# Mutating a minibinder against a DUF3833 family protein

The target is a DUF3833 family protein from Sphingomonadales.

Target sequence: MRPHGALQRWVGMRLLFSMSLILVAGCAGTPRLPAADVEAAAFPAIRFFEGRTEGSGRLKVVLKAPVPVTVQSLGRVAGDGSILLTQRIREGAKPERTREWQIREIAPGRYSGALTDAVGPVTGEARGNRLRFAYRMRSGLDVEQWLTLARDGRSADNVLVVRKFGVTVATLQETIRKVG

Starting binder: SDDEDILLEGKVKYNGKTGRLVVRKLSKKKYIFSLIDEKGETISSVEFKNIKSEKMLKLFFEVYKEVIEEFMN

Backbone model:
């Protein structure tokens, strides 16, 4: 079950993209993560994304100027407890794009699912207020996202890193907020 | 600005135009990757620290050629 045809174009669309950290410069440029609280209750990923959330941040692709990114998301919990998350993504001046996630909790704080144009499963783990997602895109890009929940439980910082053969090629830093 | 310090160089396509990706050594384990337009002007650059081997440097060079062609066209 492998999508075809658009691998190179899909990579160019950067559904895998991430926002730059001012200090990120390459192989040693791991984005800074907010401090984690591993003693906090596990990041409640499905409840956090249920309903409407909005992300705002900046994408830094190596050798390109950073660009703003906004993400409008709608999450709906299905009868089996999984979440279907539709995202509308605006990156700089590019036309709006959509992306869909399907995520379920397979054990306390452990998640599995699917994402548009990903190869194999999306995996997720929550420990304290930190949630990590990891997945691989058909182009061979590896994506890792680190979400850190704010103390009020209504916003999270997301640091996303895109790598190819272990080399960081793009980063995203965004703040995601529940709306309403 | 002289080609004397260039360690790696290759043609890349960006925004439908031909450019050059060039690698120079700045100091021990510190390198600069520059995207240069057809008129010789630097469009963008990024520094990397702690590249520990020539094999790693070549890997970065090849990956960033791909990034330019995938993300800047």
């Amino acid at each position: 079950m492998r999508p075809h045809g658009a691998l190179q174009r899909w990579v160019g669309m950067r559904l895998l993209f991430s926002m730059s950290l001012i200090l990120v410069a390459g192989c040693a440029g791991t984005p800074r993560l907010p401090a984690a609280d591993v003693e906090a209750a596990a990041f409640p990923a499905i409840r956090f994304f249920e309903g409407r959330t909005e992300g705002s941040g900046r994408l830094k692709v190596v050798l390109k100027a950073p660009v703003p990114v906004t993400v409008q998301s709608l999450g709906r919990v299905a009868g089996d407890g999984s979440i279907l998350l539709t995202q509308r993504i605006r990156e700089g001046a590019k036309p709006e794009r959509t992306r869909e996630w399907q995520i379920r909790e397979i054990a306390p704080g452990r998640y599995s699912g699917a994402l548009t144009d990903a190869v194999g499963p999306v995996t997720g783990e929550a420990r304290g207020n930190r949630l990590r997602f990891a997945y691989r895109m058909r182009s061979g890009l590896d994506v890792e996202q680190w979400l850190t929940l704010a103390r009020d439980g209504r916003s999270a910082d997301n640091v996303l890193v895109v790598r190819k053969f272990g080399v960081t090629v793009a980063t995203l830093q965004e703040t995601i907020r529940k709306v309403g | 600005s002289d080609d004397e310090d260039i360690l790696l160089e290759g043609k890349v396509k960006y925004n439908g135009k031909t450019g050059r990706l060039v690698v120079r050594k700045l100091s021990k384990k510190k390198y600069i990757f520059s995207l240069i337009d057809e008129k010789g002007e630097t469009i963008s650059s990024v520094e990397f620290k702690n590249i520990k081997s020539e094999k790693m440097l070549k890997l970065f060079f090849e990956v960033y050629k791909e990034v330019i062609e995938e993300f800047m066209n």

However plausible they seem, the structures and binding effects described here are computed, not measured.

## V63L

Problem: The starting binder is the first template. What happens when Val63, in its helix, becomes leucine?

Solution: The variant ranks far worse and is dropped. Binder Val63 rests against target Val167, whereas the leucine variant cannot be placed reliably on the target. There may be too little room for the extra carbon.

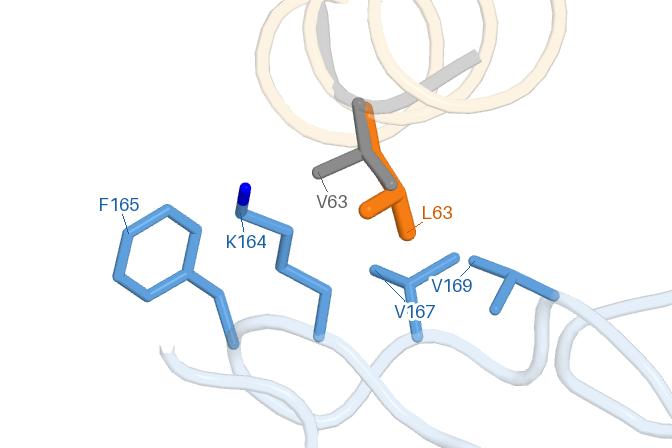
V63L overlaid on the template's pose near target Lys164, Phe165, Val167 and Val169, with the old side chain gray, the new one orange and target residues blue. The close-ups each come from a single predicted structure, whose polar contacts are dashed; the text counts only contacts that most of the models share.

## E66Q

Problem: How does the binder fare with glutamine in place of helix residue Glu66?

Solution: It scores far below the template. Binder Glu66 forms a salt bridge with target Lys164, and the variant has no dependable binding mode. Glutamine is similar in size but neutral, which suggests that the charge matters.

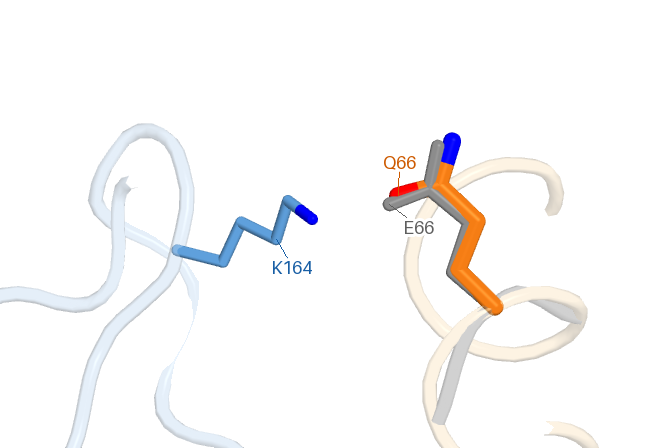
E66Q overlaid on the template's pose, beside target Lys164.

## F60R

Problem: What does arginine do in place of Phe60 in the binder's helix?

Solution: The ranking hardly changes, and the template stays. Arginine keeps phenylalanine's contact with target Val167, probably through its hydrocarbon stem. The binder shifts, losing some contacts with target Val62, Thr168 and Val169 at no apparent net cost.

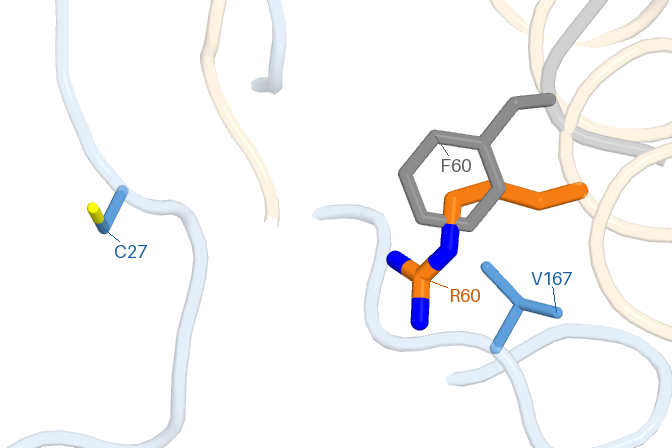
F60R with target Cys27 and Val167.

## Y64I

Problem: How does isoleucine compare with Tyr64 in the binder's helix?

Solution: It ranks better, and this variant becomes the template. Tyrosine lies against target Val62, Val167 and Val169 and hydrogen-bonds to the Thr168 backbone, while isoleucine only grazes target Val62, Leu63 and Val169. The binder resettles, bringing its Val63 onto target Phe165 and taking its Leu59 off target Val167. A smaller hydrophobic side chain may let the whole helix sit better.

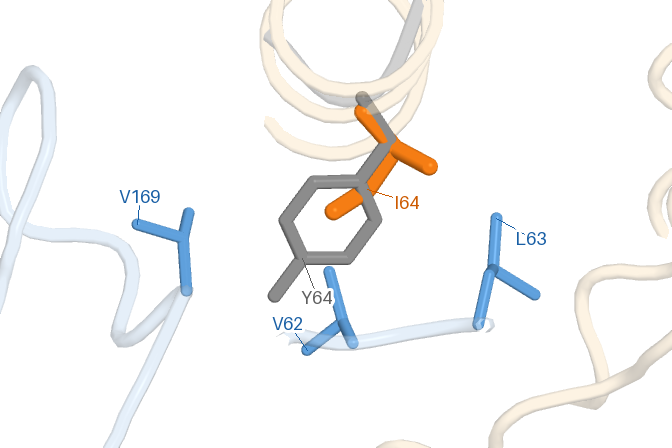
Y64I with target Val62, Leu63 and Val169, the old binder overlaid on the new pose.

## S45P, K55R and I64Y

Problem: What follows from combining S45P in the binder's fourth strand with K55R and I64Y in its helix?

Solution: The combination is expected to hurt greatly, and it yields no trustworthy pose. In the template, Ser45 and Ile64 touch the target lightly, and Lys55 has no lasting contact. Proline could distort the strand, and tyrosine reverses the previous gain, but the effects cannot be separated.

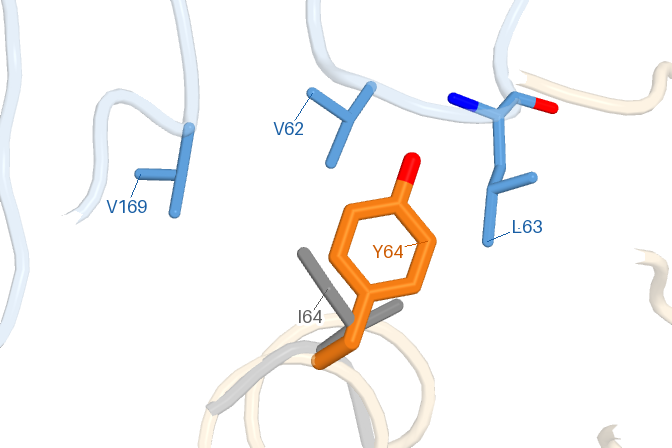
I64Y overlaid on the template's pose, near target Val62, Leu63 and Val169.

## I64T

Problem: What if binder Ile64 becomes threonine?

Solution: The variant ranks worse. The pose moves, and of isoleucine's light contacts only that with target Leu63 remains. Threonine is also branched, but its smaller size and hydroxyl probably suit this nonpolar patch less well.

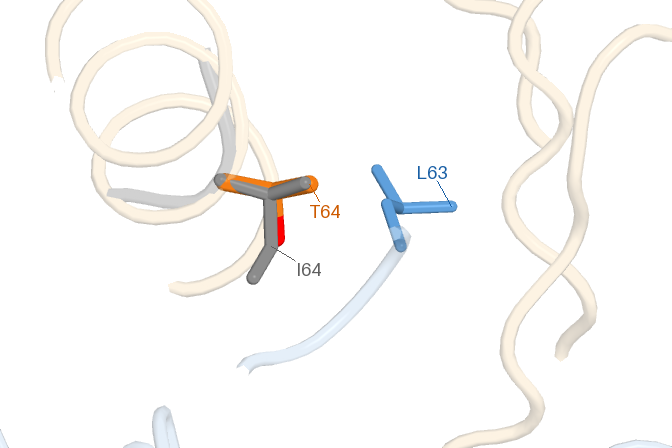
I64T beside target Leu63, the old binder overlaid on the new pose.

## F33M, V67A and E70A

Problem: How does the binder respond to F33M in its third strand plus V67A and E70A in its helix?

Solution: It falls far below the template. Binder Met33 presses more closely on target Leu63 than phenylalanine does, and binder Ala67 still meets target Val169. However, E70A removes a salt bridge to target Lys164. The binder also slides, its Val46 leaving target Val62 and its Phe71 trading a backbone hydrogen bond with target Lys64 for one with Lys94. Trimming the helix side chains may loosen its seating, though no mutation is isolated.

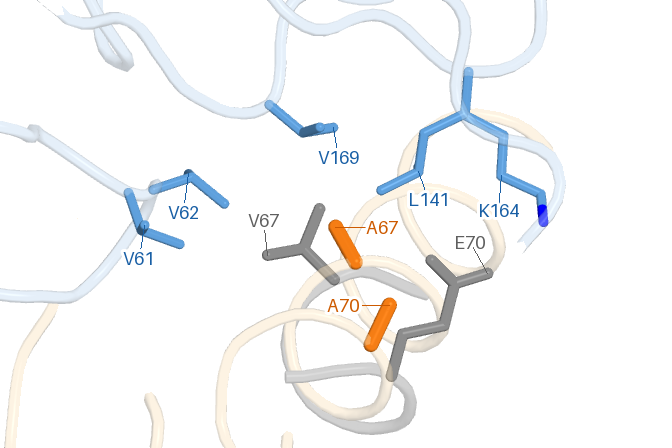
V67A and E70A with target Val61, Val62, Leu141, Lys164 and Val169.

## I64K

Problem: How does lysine fare in place of binder Ile64?

Solution: It ranks far worse. Isoleucine lies near target Val62, Leu63 and Val169, while lysine gives no convincing complex. A charge is probably costly among these hydrophobic side chains.

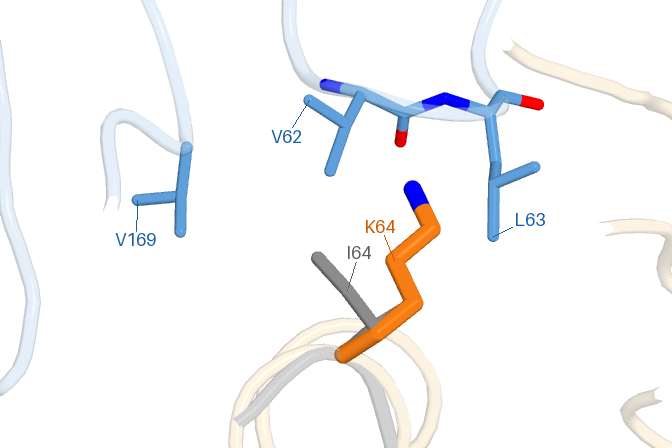
I64K overlaid on the template's pose, near target Val62, Leu63 and Val169.

## I64L

Problem: What happens when binder Ile64 becomes its isomer, leucine?

Solution: The two score about level, so isoleucine stays. In a shifted pose, leucine brushes target Leu63 and Val167. Moderate size and nonpolar character seem to matter more here than branching.

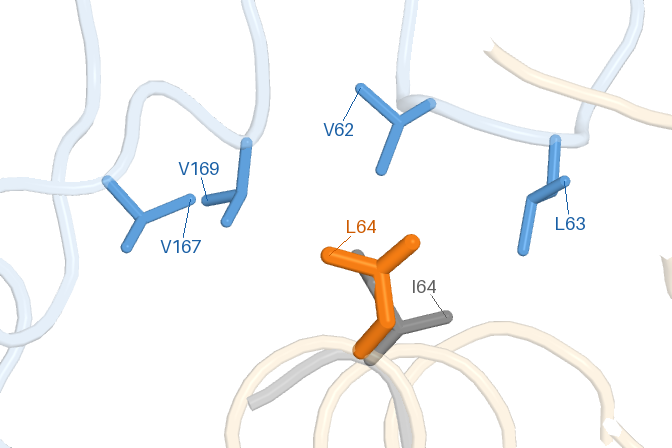
I64L with target Val62, Leu63, Val167 and Val169.

## N50G, M56A and E70V

Problem: What comes of N50G in a binder loop together with M56A and E70V in the helix?

Solution: The set is expected to hurt and is not kept. Binder position 56 has no steady contact before or after, and Gly50 gains only a faint one with target Leu21. Binder position 70 exchanges its salt bridge with target Lys164 for packing against Leu141, while binder Val46 and Val63 leave target Val62 and Val167, respectively. The drift resembles that of the variant containing E70A, but the cause remains uncertain.

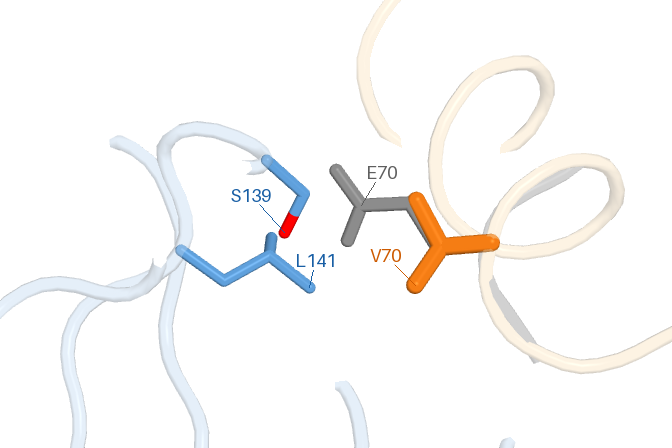
E70V with target Ser139 and Leu141, the old binder overlaid on the new pose.

## I36V and M72H

Problem: What is the effect of I36V in the binder's third strand with M72H in its terminal loop?

Solution: The pair scores above the template, and both are carried forward. Binder position 36 holds no steady contact with either side chain. Histidine retains methionine's packing against target Leu63 and Lys64 and adds a hydrogen bond to the target's Val62 backbone. That bond is a plausible contributor, although the pose shifts and neither mutation is tested alone.

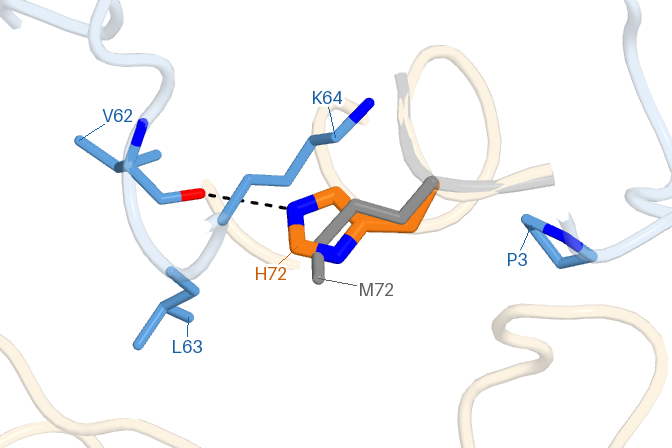
M72H with target Pro3, Val62, Leu63 and Lys64, the old binder overlaid on the new pose.

## F60H

Problem: How does histidine compare with Phe60 in the binder's helix?

Solution: It is expected to help and joins the template. Either ring contacts target Val167, but the binder repositions so that its Phe48 and Leu59 also reach that valine, with Leu59 meeting target Phe165 too. This packing may outweigh the loss of binder Val63's contact and binder Glu70's salt bridge with target Lys164.

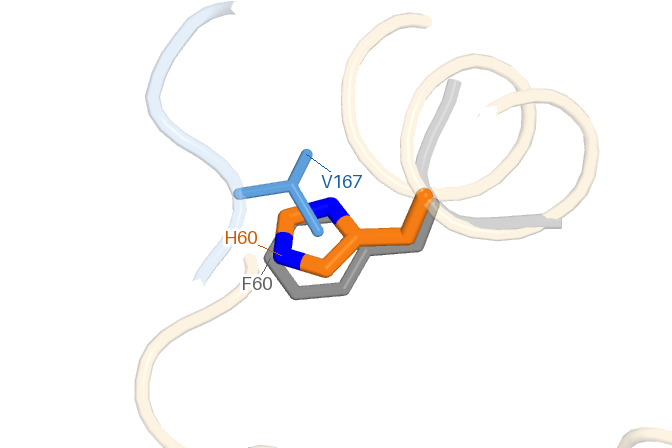
F60H beside target Val167.

## H72R

Problem: What if His72, in the binder's terminal loop, becomes arginine?

Solution: Little difference is expected, and histidine stays. In this template, it lies against target Leu63 and Lys64 and hydrogen-bonds to the Leu63 backbone. Arginine merely skims target Lys94, while binder Val63 regains target Lys164. The contacts do not explain the tie.

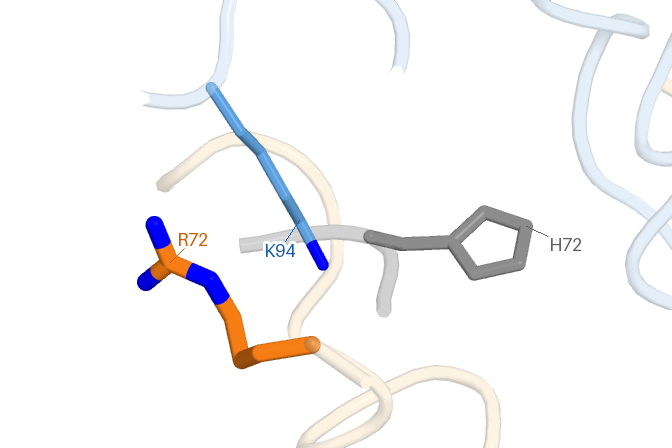
H72R near target Lys94, the old binder overlaid on the new pose.

## E47A, N50G and I68V

Problem: How does the binder fare with E47A in its fourth strand, N50G in a loop and I68V in its helix?

Solution: The variant ranks better and becomes the template. Like glutamate, binder Ala47 touches target Cys27 and pairs with target Gly26 and Ala28 through backbone hydrogen bonds, which need no long side chain. Binder position 50 still lacks a steady contact. Binder Val68 eases away from target Leu63, and binder Ile64 gains target Val167. Smaller side chains may allow a closer fit, but none can be credited individually.

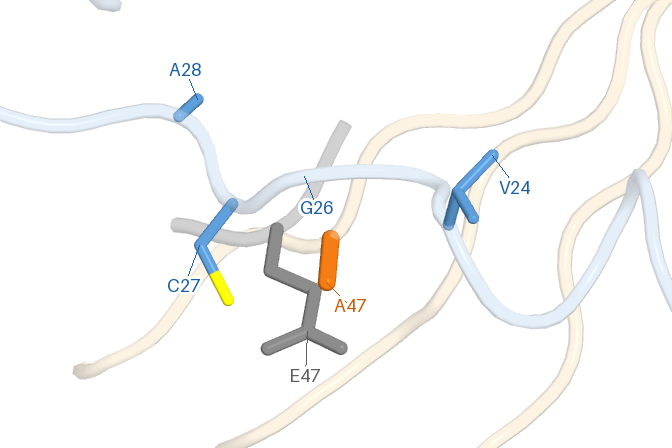
E47A with target Val24, Gly26, Cys27 and Ala28.

## F71Y

Problem: What does tyrosine do in place of Phe71, at the end of the binder's helix?

Solution: It ranks about the same, so phenylalanine stays. The backbone hydrogen bond to target Lys64 survives, but the ring no longer rests on target Val61. A new contact between binder Lys49 and target Cys27 may compensate.

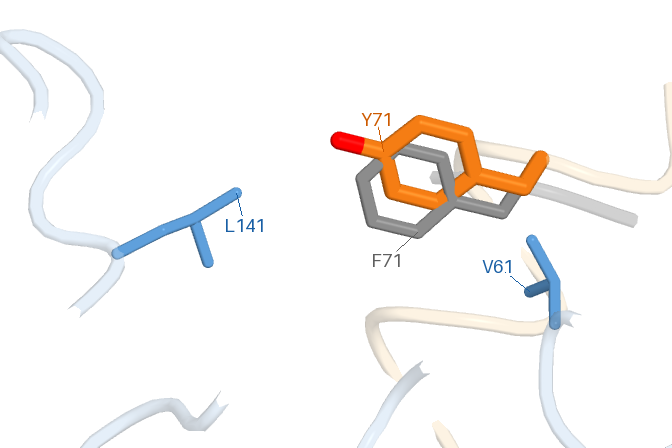
F71Y with target Val61 and Leu141.

## What this target wants from a binder

The best design carries I36V, E47A, N50G, F60H, Y64I, I68V and M72H. It ranks far better than the start, and its interface is predicted with confidence.

Final binder: SDDEDILLEGKVKYNGKTGRLVVRKLSKKKYIFSLVDEKGETISSVAFKGIKSEKMLKLHFEVIKEVVEEFHN

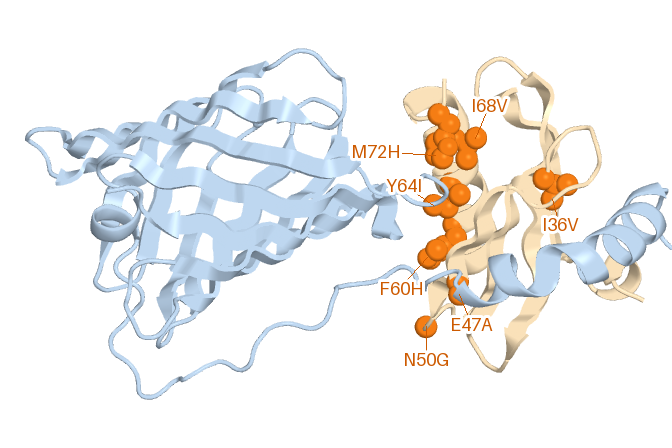
The final complex, with the target pale blue, the binder pale orange and side chains that differ from the start as orange spheres.

The predictions favor a largely hydrophobic helix face, with binder Leu59, Val63, Ile64 and Val67 covering target Phe165, Val167 and Val169. Binder position 64 does best with a medium aliphatic side chain, position 60 with histidine, and position 66 with a negative charge facing target Lys164.

Along the binder's fourth strand, the modelled interface uses hydrogen bonds to the target backbone, from Ser44 to target Leu63 and from Ala47 to target Gly26 and Ala28. Binder Val46 and Phe48 add nonpolar packing, and nearby Glu41 pairs with target Arg14. At the binder's far end, Phe71 and His72 engage target Val61 through Lys64, though tyrosine and arginine, respectively, are tolerated.

The predictions disfavor leucine at binder position 63, neutral glutamine at 66, and polar, charged or bulky aromatic side chains at 64. Proline at 45 and substitutions at 67 or 70 also call for caution, although they appear only alongside other mutations.